Interviewer: The target is a DUF4936 family protein from Oxalobacteraceae.

Target sequence: MDLYIYYRVGTAQAISLFGKIKGVQAMLQARLGIAGALKRRPGEQDGLQTWMEIYPDIPPAQADAFSRTLAQALADCGAADLISGERHVEQFEDVAPCA

Starting minibinder: SRAEALLAIIRAALANGAYDRSMIRMIRKQFAELAEESGDEEEAEFAREQIELLERLEDSDDMSSEEAKEVLEEMVNELREEAQ

Structure prediction before any mutation:
């Protein structure tokens, strides 16, 4: 399972949010073996950036534990307070041509 | 390991200047999990010592970024020295 999470963040909050997300991603990699990536849409509009966290290849058996660990760590470090609006979570899997 | 995860978080926090009170609280909670889940009493005792240090930082009304940085740098140094 692949997890895509996107949201808006003000440019004034971006440095702080970046450090918190990278710390959480480093923890998830070390504890659960799941590598994360952090990307943004090029440019910005009205002082807002659009960021995307990408967590590929989450084993189905670990999906609930991963999601809970991620959510708890973000709450603990206060990342939600830096985001403008909602975190949007999308789940994807490989397209099976003949499934 | 949990200890490797802690080191990774602390290094990321230092590299990105992210050591405000809420980040310190998250790090403290990770040490609490280490202390509870470790089968090695020496590791658990180390974790409990770090928890006390971080609690003093969190409870301080005048916690500065420099104090937080110094505490985290010492934690990294102690962990690296044991690995050598």
């Amino acid at each position: 399972m692949d997890l895509y999470i996107y949201y808006r963040v003000g440019t004034a909050q971006a440095i702080s949010l970046f450090g918190k997300i990278k710390g959480v991603q480093a923890m998830l990699q070390a504890r659960l073996g799941i590598a994360g990536a952090l990307k943004r849409r090029p440019g910005e509009q009205d002082g807002l950036q659009t960021w995307m966290e990408i967590y590929p290849d989450i084993p189905p058996a670990q999906a609930d534990a991963f999601s809970r660990t991620l959510a708890q760590a973000l709450a603990d470090c206060g990342a939600a307070d830096l985001i403008s609006g909602e975190r949007h979570v999308e789940q994807f899997e490989d397209v099976a041509p003949c499934a | 390991s949990r200890a490797e995860a802690l080191l990774a978080i602390i290094r990321a926090a230092l590299a990105n200047g992210a050591y405000d009170r809420s980040m310190i609280r998250m790090i403290r909670k990770q040490f609490a999990e280490l202390a509870e889940e470790s089968g090695d009493e020496e590791e658990a005792e180390f974790a409990r010592e770090q928890i006390e240090l971080l609690e003093r930082l969190e409870d301080s009304d005048d916690m500065s970024s420099e104090e937080a940085k110094e505490v985290l740098e010492e934690m990294v140094n102690e962990l690296r020295e044991e690995a050598q």

Designer: All structures and outcomes here are computed predictions, untested by experiment.

Interviewer: What happens on changing the binder's Ala18 to Gly, Arg25 to Thr and Lys29 to Glu?

Designer: Loop residue Ala18 touches target Gly19. On helix 2, Arg25 hydrogen-bonds to target Asp76's backbone, and Lys29 salt-bridges to its side chain. Predicted affinity decreases sharply, with no reliable placement of the binder. Glu29 may repel that aspartate.

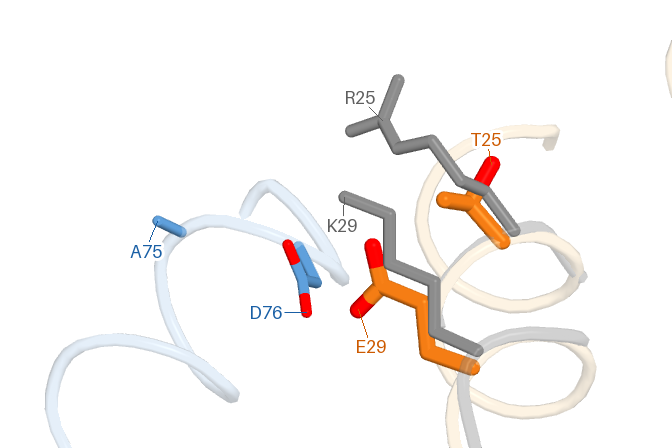
Lys29 to Glu and Arg25 to Thr, overlaid on the earlier pose near target Ala75 and Asp76, with old side chains gray, new ones orange and target residues blue. Here and below, any dashes link polar atoms that lie close in one sampled model; the text goes by what most predictions agree on, which may be fewer bonds.

Interviewer: How about Asn16 to Lys, Lys29 to Leu and Glu37 to Ala?

Designer: Asn16, on helix 1, meets target Phe18 and Gly19; Lys29 pairs with target Asp76; Glu37 grazes target Arg31. This variant ranks far worse and docks uncertainly. Leucine cannot keep the salt bridge, and Lys16 may repel target Lys22.

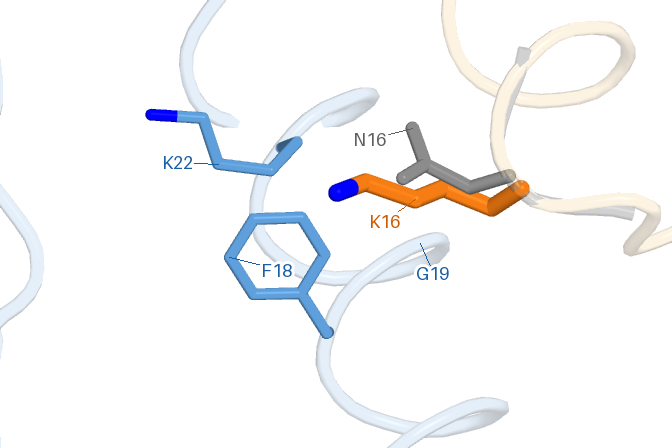
Asn16 to Lys, overlaid on the earlier pose beside target Phe18, Gly19 and Lys22.

Interviewer: And Ile9 to Leu with Asn16 to Tyr?

Designer: On helix 1, Ile9 contacts target Met27, and Asn16 target Phe18 and Gly19. Predicted affinity increases greatly, making this the working design. Leu9 adds target Gly23 and Tyr16 adds target Lys22. Together they probably cover the target helix better where its glycines leave room.

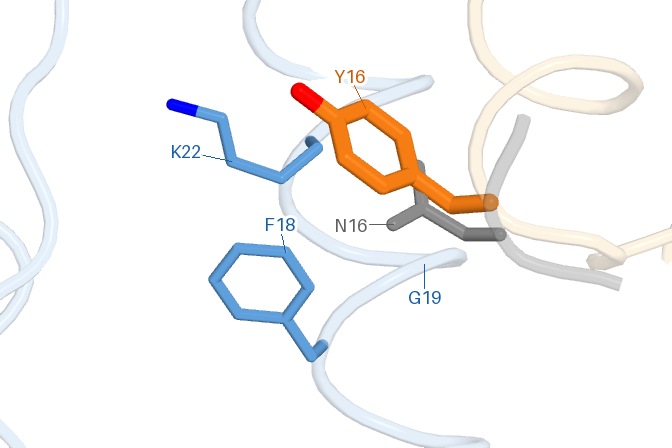
Asn16 to Tyr beside target Phe18, Gly19 and Lys22.

Interviewer: What about Arg2 to Ile, Ala12 to Val, Met23 to Gln and Lys29 to Glu?

Designer: Arg2 lies near target Arg31, and Lys29 pairs with target Asp76. Ala12 skims target Lys22, Gly23 and Ala26, while Met23 skims target Gly19, Lys20 and Cys77. The model finds binding far less likely and settles on no pose. Repulsion from Glu29 or crowding by Val12 could contribute.

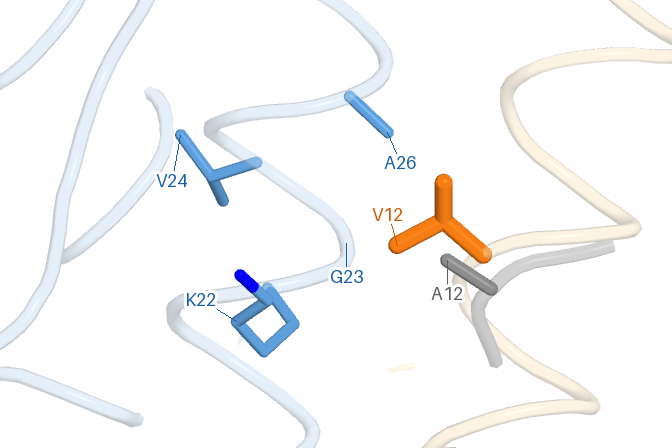
Ala12 to Val, overlaid on the earlier pose near target Lys22, Gly23 and Ala26.

Interviewer: Glu4 to Gln, Ser22 to Gly and Met26 to Leu?

Designer: Glu4 grazes target Ala30, Ser22 touches target Cys77, and Met26 rests against target Val24, Ala73, Asp76 and Cys77. The variant ranks better, and all three changes carry forward. Gln4 and Gly22 make only faint contact and Leu26 loses target Val24, so the contacts don't explain the gain.

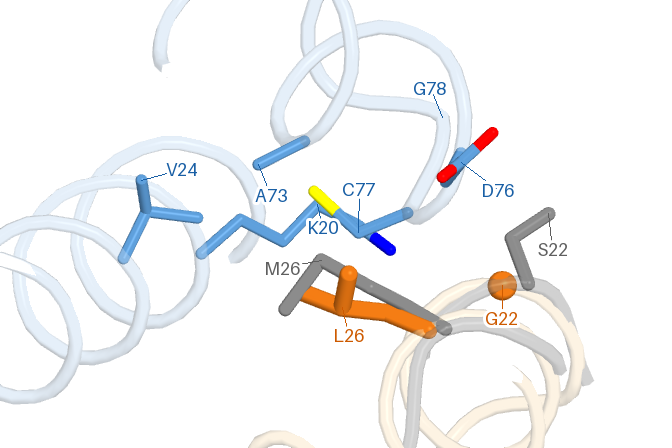
Met26 to Leu and Ser22 to Gly near target Val24, Ala73, Asp76 and Cys77.

Interviewer: What comes of Arg2 to Gln, Ala8 to Gly, Leu9 to Phe and Arg25 to Tyr?

Designer: Their target neighbors are, respectively, Arg31, Ala26, Gly23 with Met27, and Asp76's backbone. Predicted affinity decreases steeply. Phe9 keeps its partners, but Gln2 has none, Gly8 hardly reaches the target, and Tyr25 touches target Asp76 without the hydrogen bond. Losing that bond may matter, and glycine may loosen helix 1.

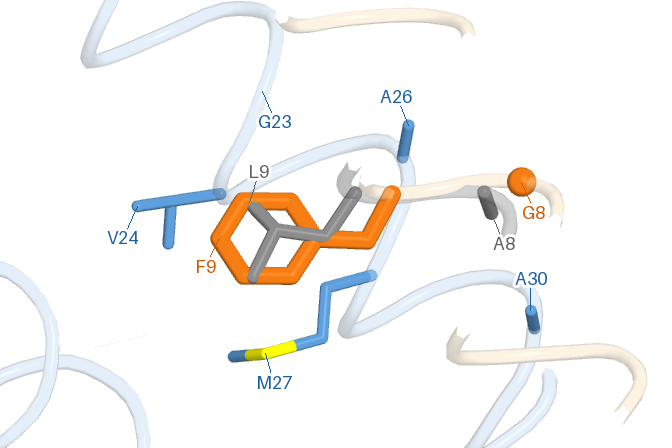
Leu9 to Phe and Ala8 to Gly near target Gly23, Ala26 and Met27.

Interviewer: Ala5 to Asn, Arg25 to Glu and Leu26 to Ser?

Designer: Ala5 sits against target Met27 and Arg31, Arg25 bonds to target Asp76, and Leu26 covers target Ala73, Asp76 and Cys77. This ranks much worse, without a dependable pose. The polar replacements probably sacrifice packing, and Glu25 may repel the aspartate.

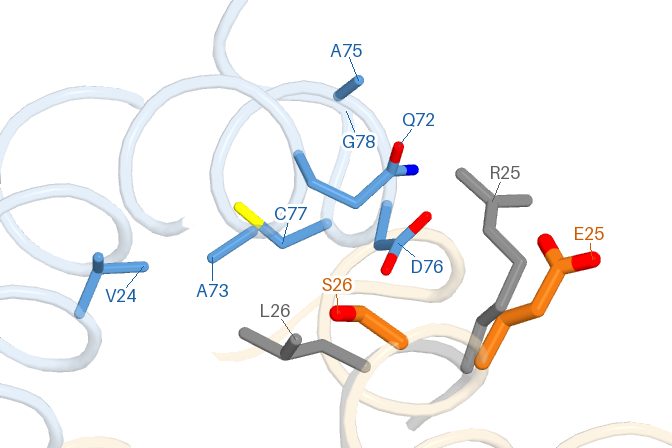
Leu26 to Ser and Arg25 to Glu, overlaid on the earlier pose near target Ala73, Asp76 and Cys77.

Interviewer: How about Ile51 to Val, Leu53 to Val, Glu81 to Arg and Ala83 to Leu?

Designer: These sit on helices 3 and 4, with no lasting target contact. Predicted affinity increases, and the changes join the working design. The new residues don't engage the target either, so any effect is presumably indirect, perhaps through the binder's fold.

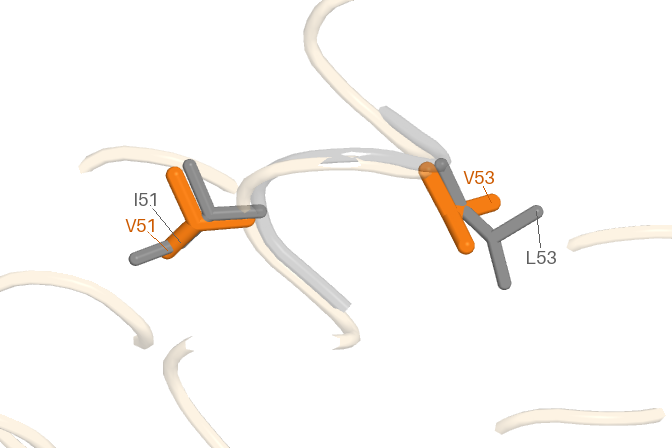
Ile51 to Val and Leu53 to Val, with no target residue close enough to draw.

Interviewer: Arg2 to Asn, Ala5 to Leu and Leu9 to Val?

Designer: Arg2 neighbors target Arg31; Ala5 touches target Met27, Ala30 and Arg31; Leu9 spans target Gly23 and Met27. By the model, binding becomes much less likely. Leu5 loses target Met27, Val9 loses target Gly23, and binder Ala8, Leu26 and Gln30 also shed contacts. Extra bulk at 5 and shorter reach at 9 may unseat the helices.

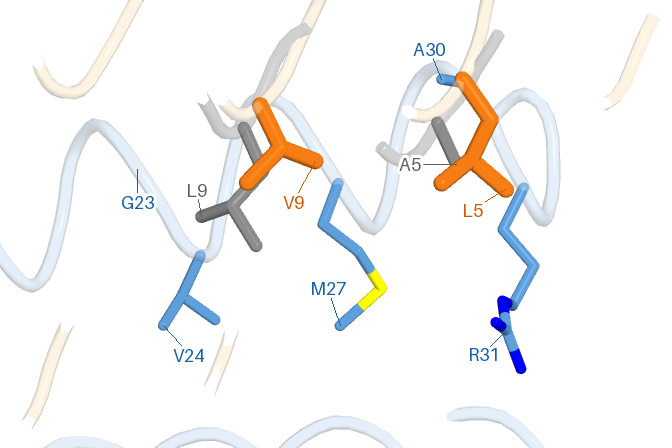
Ala5 to Leu and Leu9 to Val near target Gly23, Met27, Ala30 and Arg31.

Interviewer: And Leu26 to Ala with Gln30 to Val?

Designer: Leu26 covers target Ala73, Asp76 and Cys77, while Gln30 leans on target Met27. The pair ranks far worse. Binder Ala26 misses target Ala73, Val30 loses steady contact, and binder Ala5 loses some packing. Both replacements seem too short.

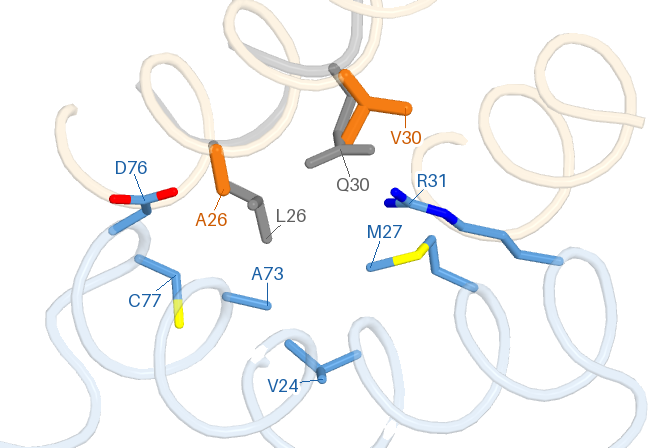
Leu26 to Ala and Gln30 to Val near target Met27, Ala73, Asp76 and Cys77.

Interviewer: Ala8 to Gln and Glu33 to Asp?

Designer: Ala8 touches target Ala26, and Glu33 salt-bridges to target Arg31. Predicted affinity is about the same, so the working design stays. Gln8 adds target Ala30 while the shorter Asp33 drops the bridge, effects that may cancel.

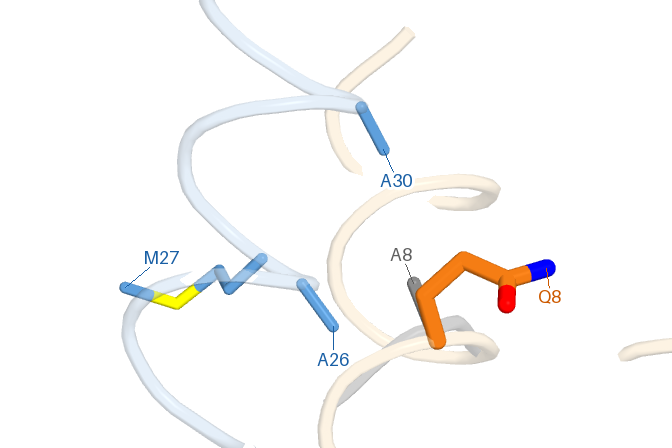
Ala8 to Gln beside target Ala26, Met27 and Ala30.

Interviewer: What about Ala5 to His, Gly22 to Leu, Met23 to Trp and Gln30 to Tyr?

Designer: Ala5 and Gln30 share target Met27. Met23 rests on target Lys20 and Cys77, which Gly22 only brushes. Predicted affinity decreases greatly, and no clear binding mode emerges. The larger side chains probably crowd the interface.

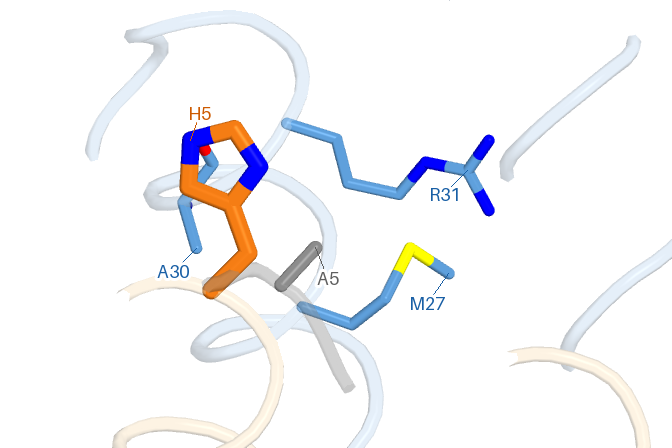
Ala5 to His beside target Met27, Ala30 and Arg31.

Interviewer: Met23 to Glu and Lys29 to Leu?

Designer: Met23 contacts target Lys20 and Cys77, and Lys29 pairs with target Asp76. This variant ranks worse. Glu23 gains a salt bridge to target Lys20, while Leu29 merely touches the aspartate. The new bridge apparently cannot repay the lost one and methionine's packing.

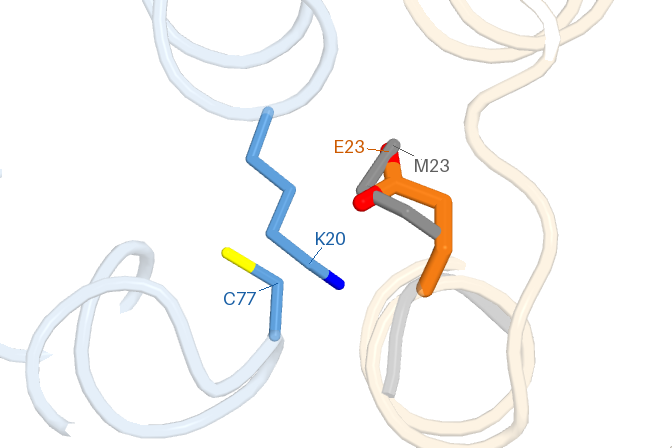
Met23 to Glu beside target Lys20 and Cys77.

Interviewer: How do Arg2 to Met, Tyr16 to Val, Gly22 to Tyr and Gln30 to Glu fare?

Designer: Arg2 is near target Arg31; Tyr16 covers target Phe18, Gly19 and Lys22; Gly22 brushes target Lys20, Asp76 and Cys77; Gln30 meets target Met27. The model rates binding far less likely. Tyr22 reaches target Cys77 and Gly78, and Glu30 bridges to target Arg31, but Val16 loses target Lys22. Removing the ring at 16 may outweigh those gains.

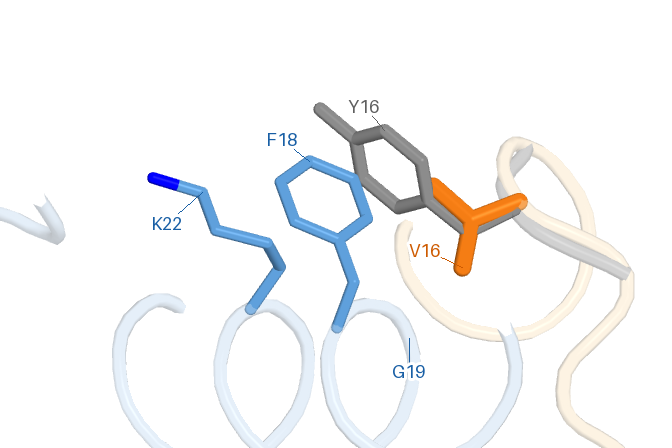
Tyr16 to Val beside target Phe18, Gly19 and Lys22.

Interviewer: Ala5 to Trp, Asp20 to Val and Gly22 to Met?

Designer: Ala5 nestles against target Met27, Ala30 and Arg31. Loop residue Asp20 salt-bridges to target Lys20, which Gly22 grazes. The variant ranks much worse, its placement uncertain. Tryptophan likely doesn't fit, and valine cannot form the bridge.

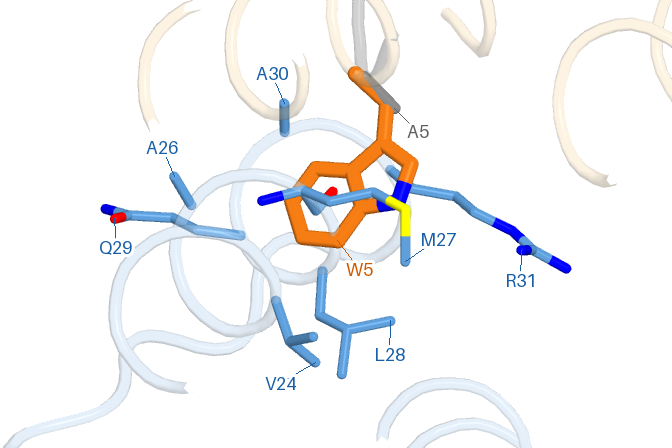
Ala5 to Trp, overlaid on the earlier pose near target Met27, Ala30 and Arg31.

Interviewer: What about Arg2 to Leu, Tyr16 to Ile and Lys29 to Asn?

Designer: Arg2 faces the like-charged target Arg31, Tyr16 covers target Phe18, Gly19 and Lys22, and Lys29 pairs with target Asp76. Predicted affinity decreases sharply. Leu2 now rests on the arginine, Ile16 keeps tyrosine's partners, and Asn29 trades the salt bridge for a hydrogen bond. Aromatic surface and charge pairing may matter more than simply touching.

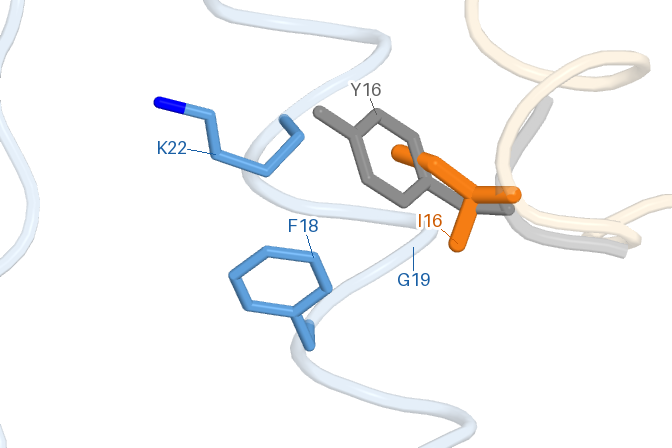
Tyr16 to Ile beside target Phe18, Gly19 and Lys22.

Interviewer: Which design ranks best overall?

Designer: The one combining Glu4 to Gln, Ile9 to Leu, Asn16 to Tyr, Ser22 to Gly, Met26 to Leu, Ile51 to Val, Leu53 to Val, Glu81 to Arg and Ala83 to Leu. It ranks far better than the start, with a confidently predicted interface.

Its sequence: SRAQALLALIRAALAYGAYDRGMIRLIRKQFAELAEESGDEEEAEFAREQVEVLERLEDSDDMSSEEAKEVLEEMVNELRRELQ

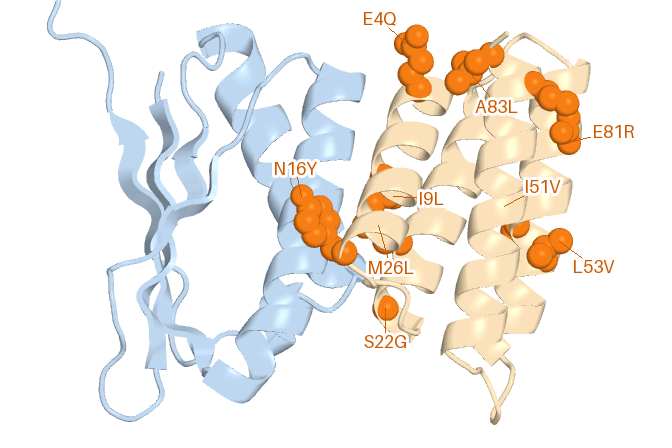
The whole final complex, target pale blue and binder pale orange, with changed side chains as orange spheres.

Interviewer: What does this target want from a binder?

Designer: The changes come in groups, so individual preferences are inferred. On binder helix 1, the predictions favor a small Ala5 against target Met27, Ala30 and Arg31, Leu9 reaching target Gly23 and Met27, and an aromatic Tyr16 over target Phe18, Gly19 and Lys22.

On helix 2, they favor a tiny residue at 22, hydrophobic Met23 and Leu26 around target Cys77, and Gln30 reaching target Met27. Positive Arg25 and Lys29 suit target Asp76, and the loop's negative Asp20 suits target Lys20. Binder Glu33's salt bridge looks more negotiable.

They disfavor bulk at binder positions 5 and 22, acids at 25 and 29, and short side chains at 9, 16, 26 and 30.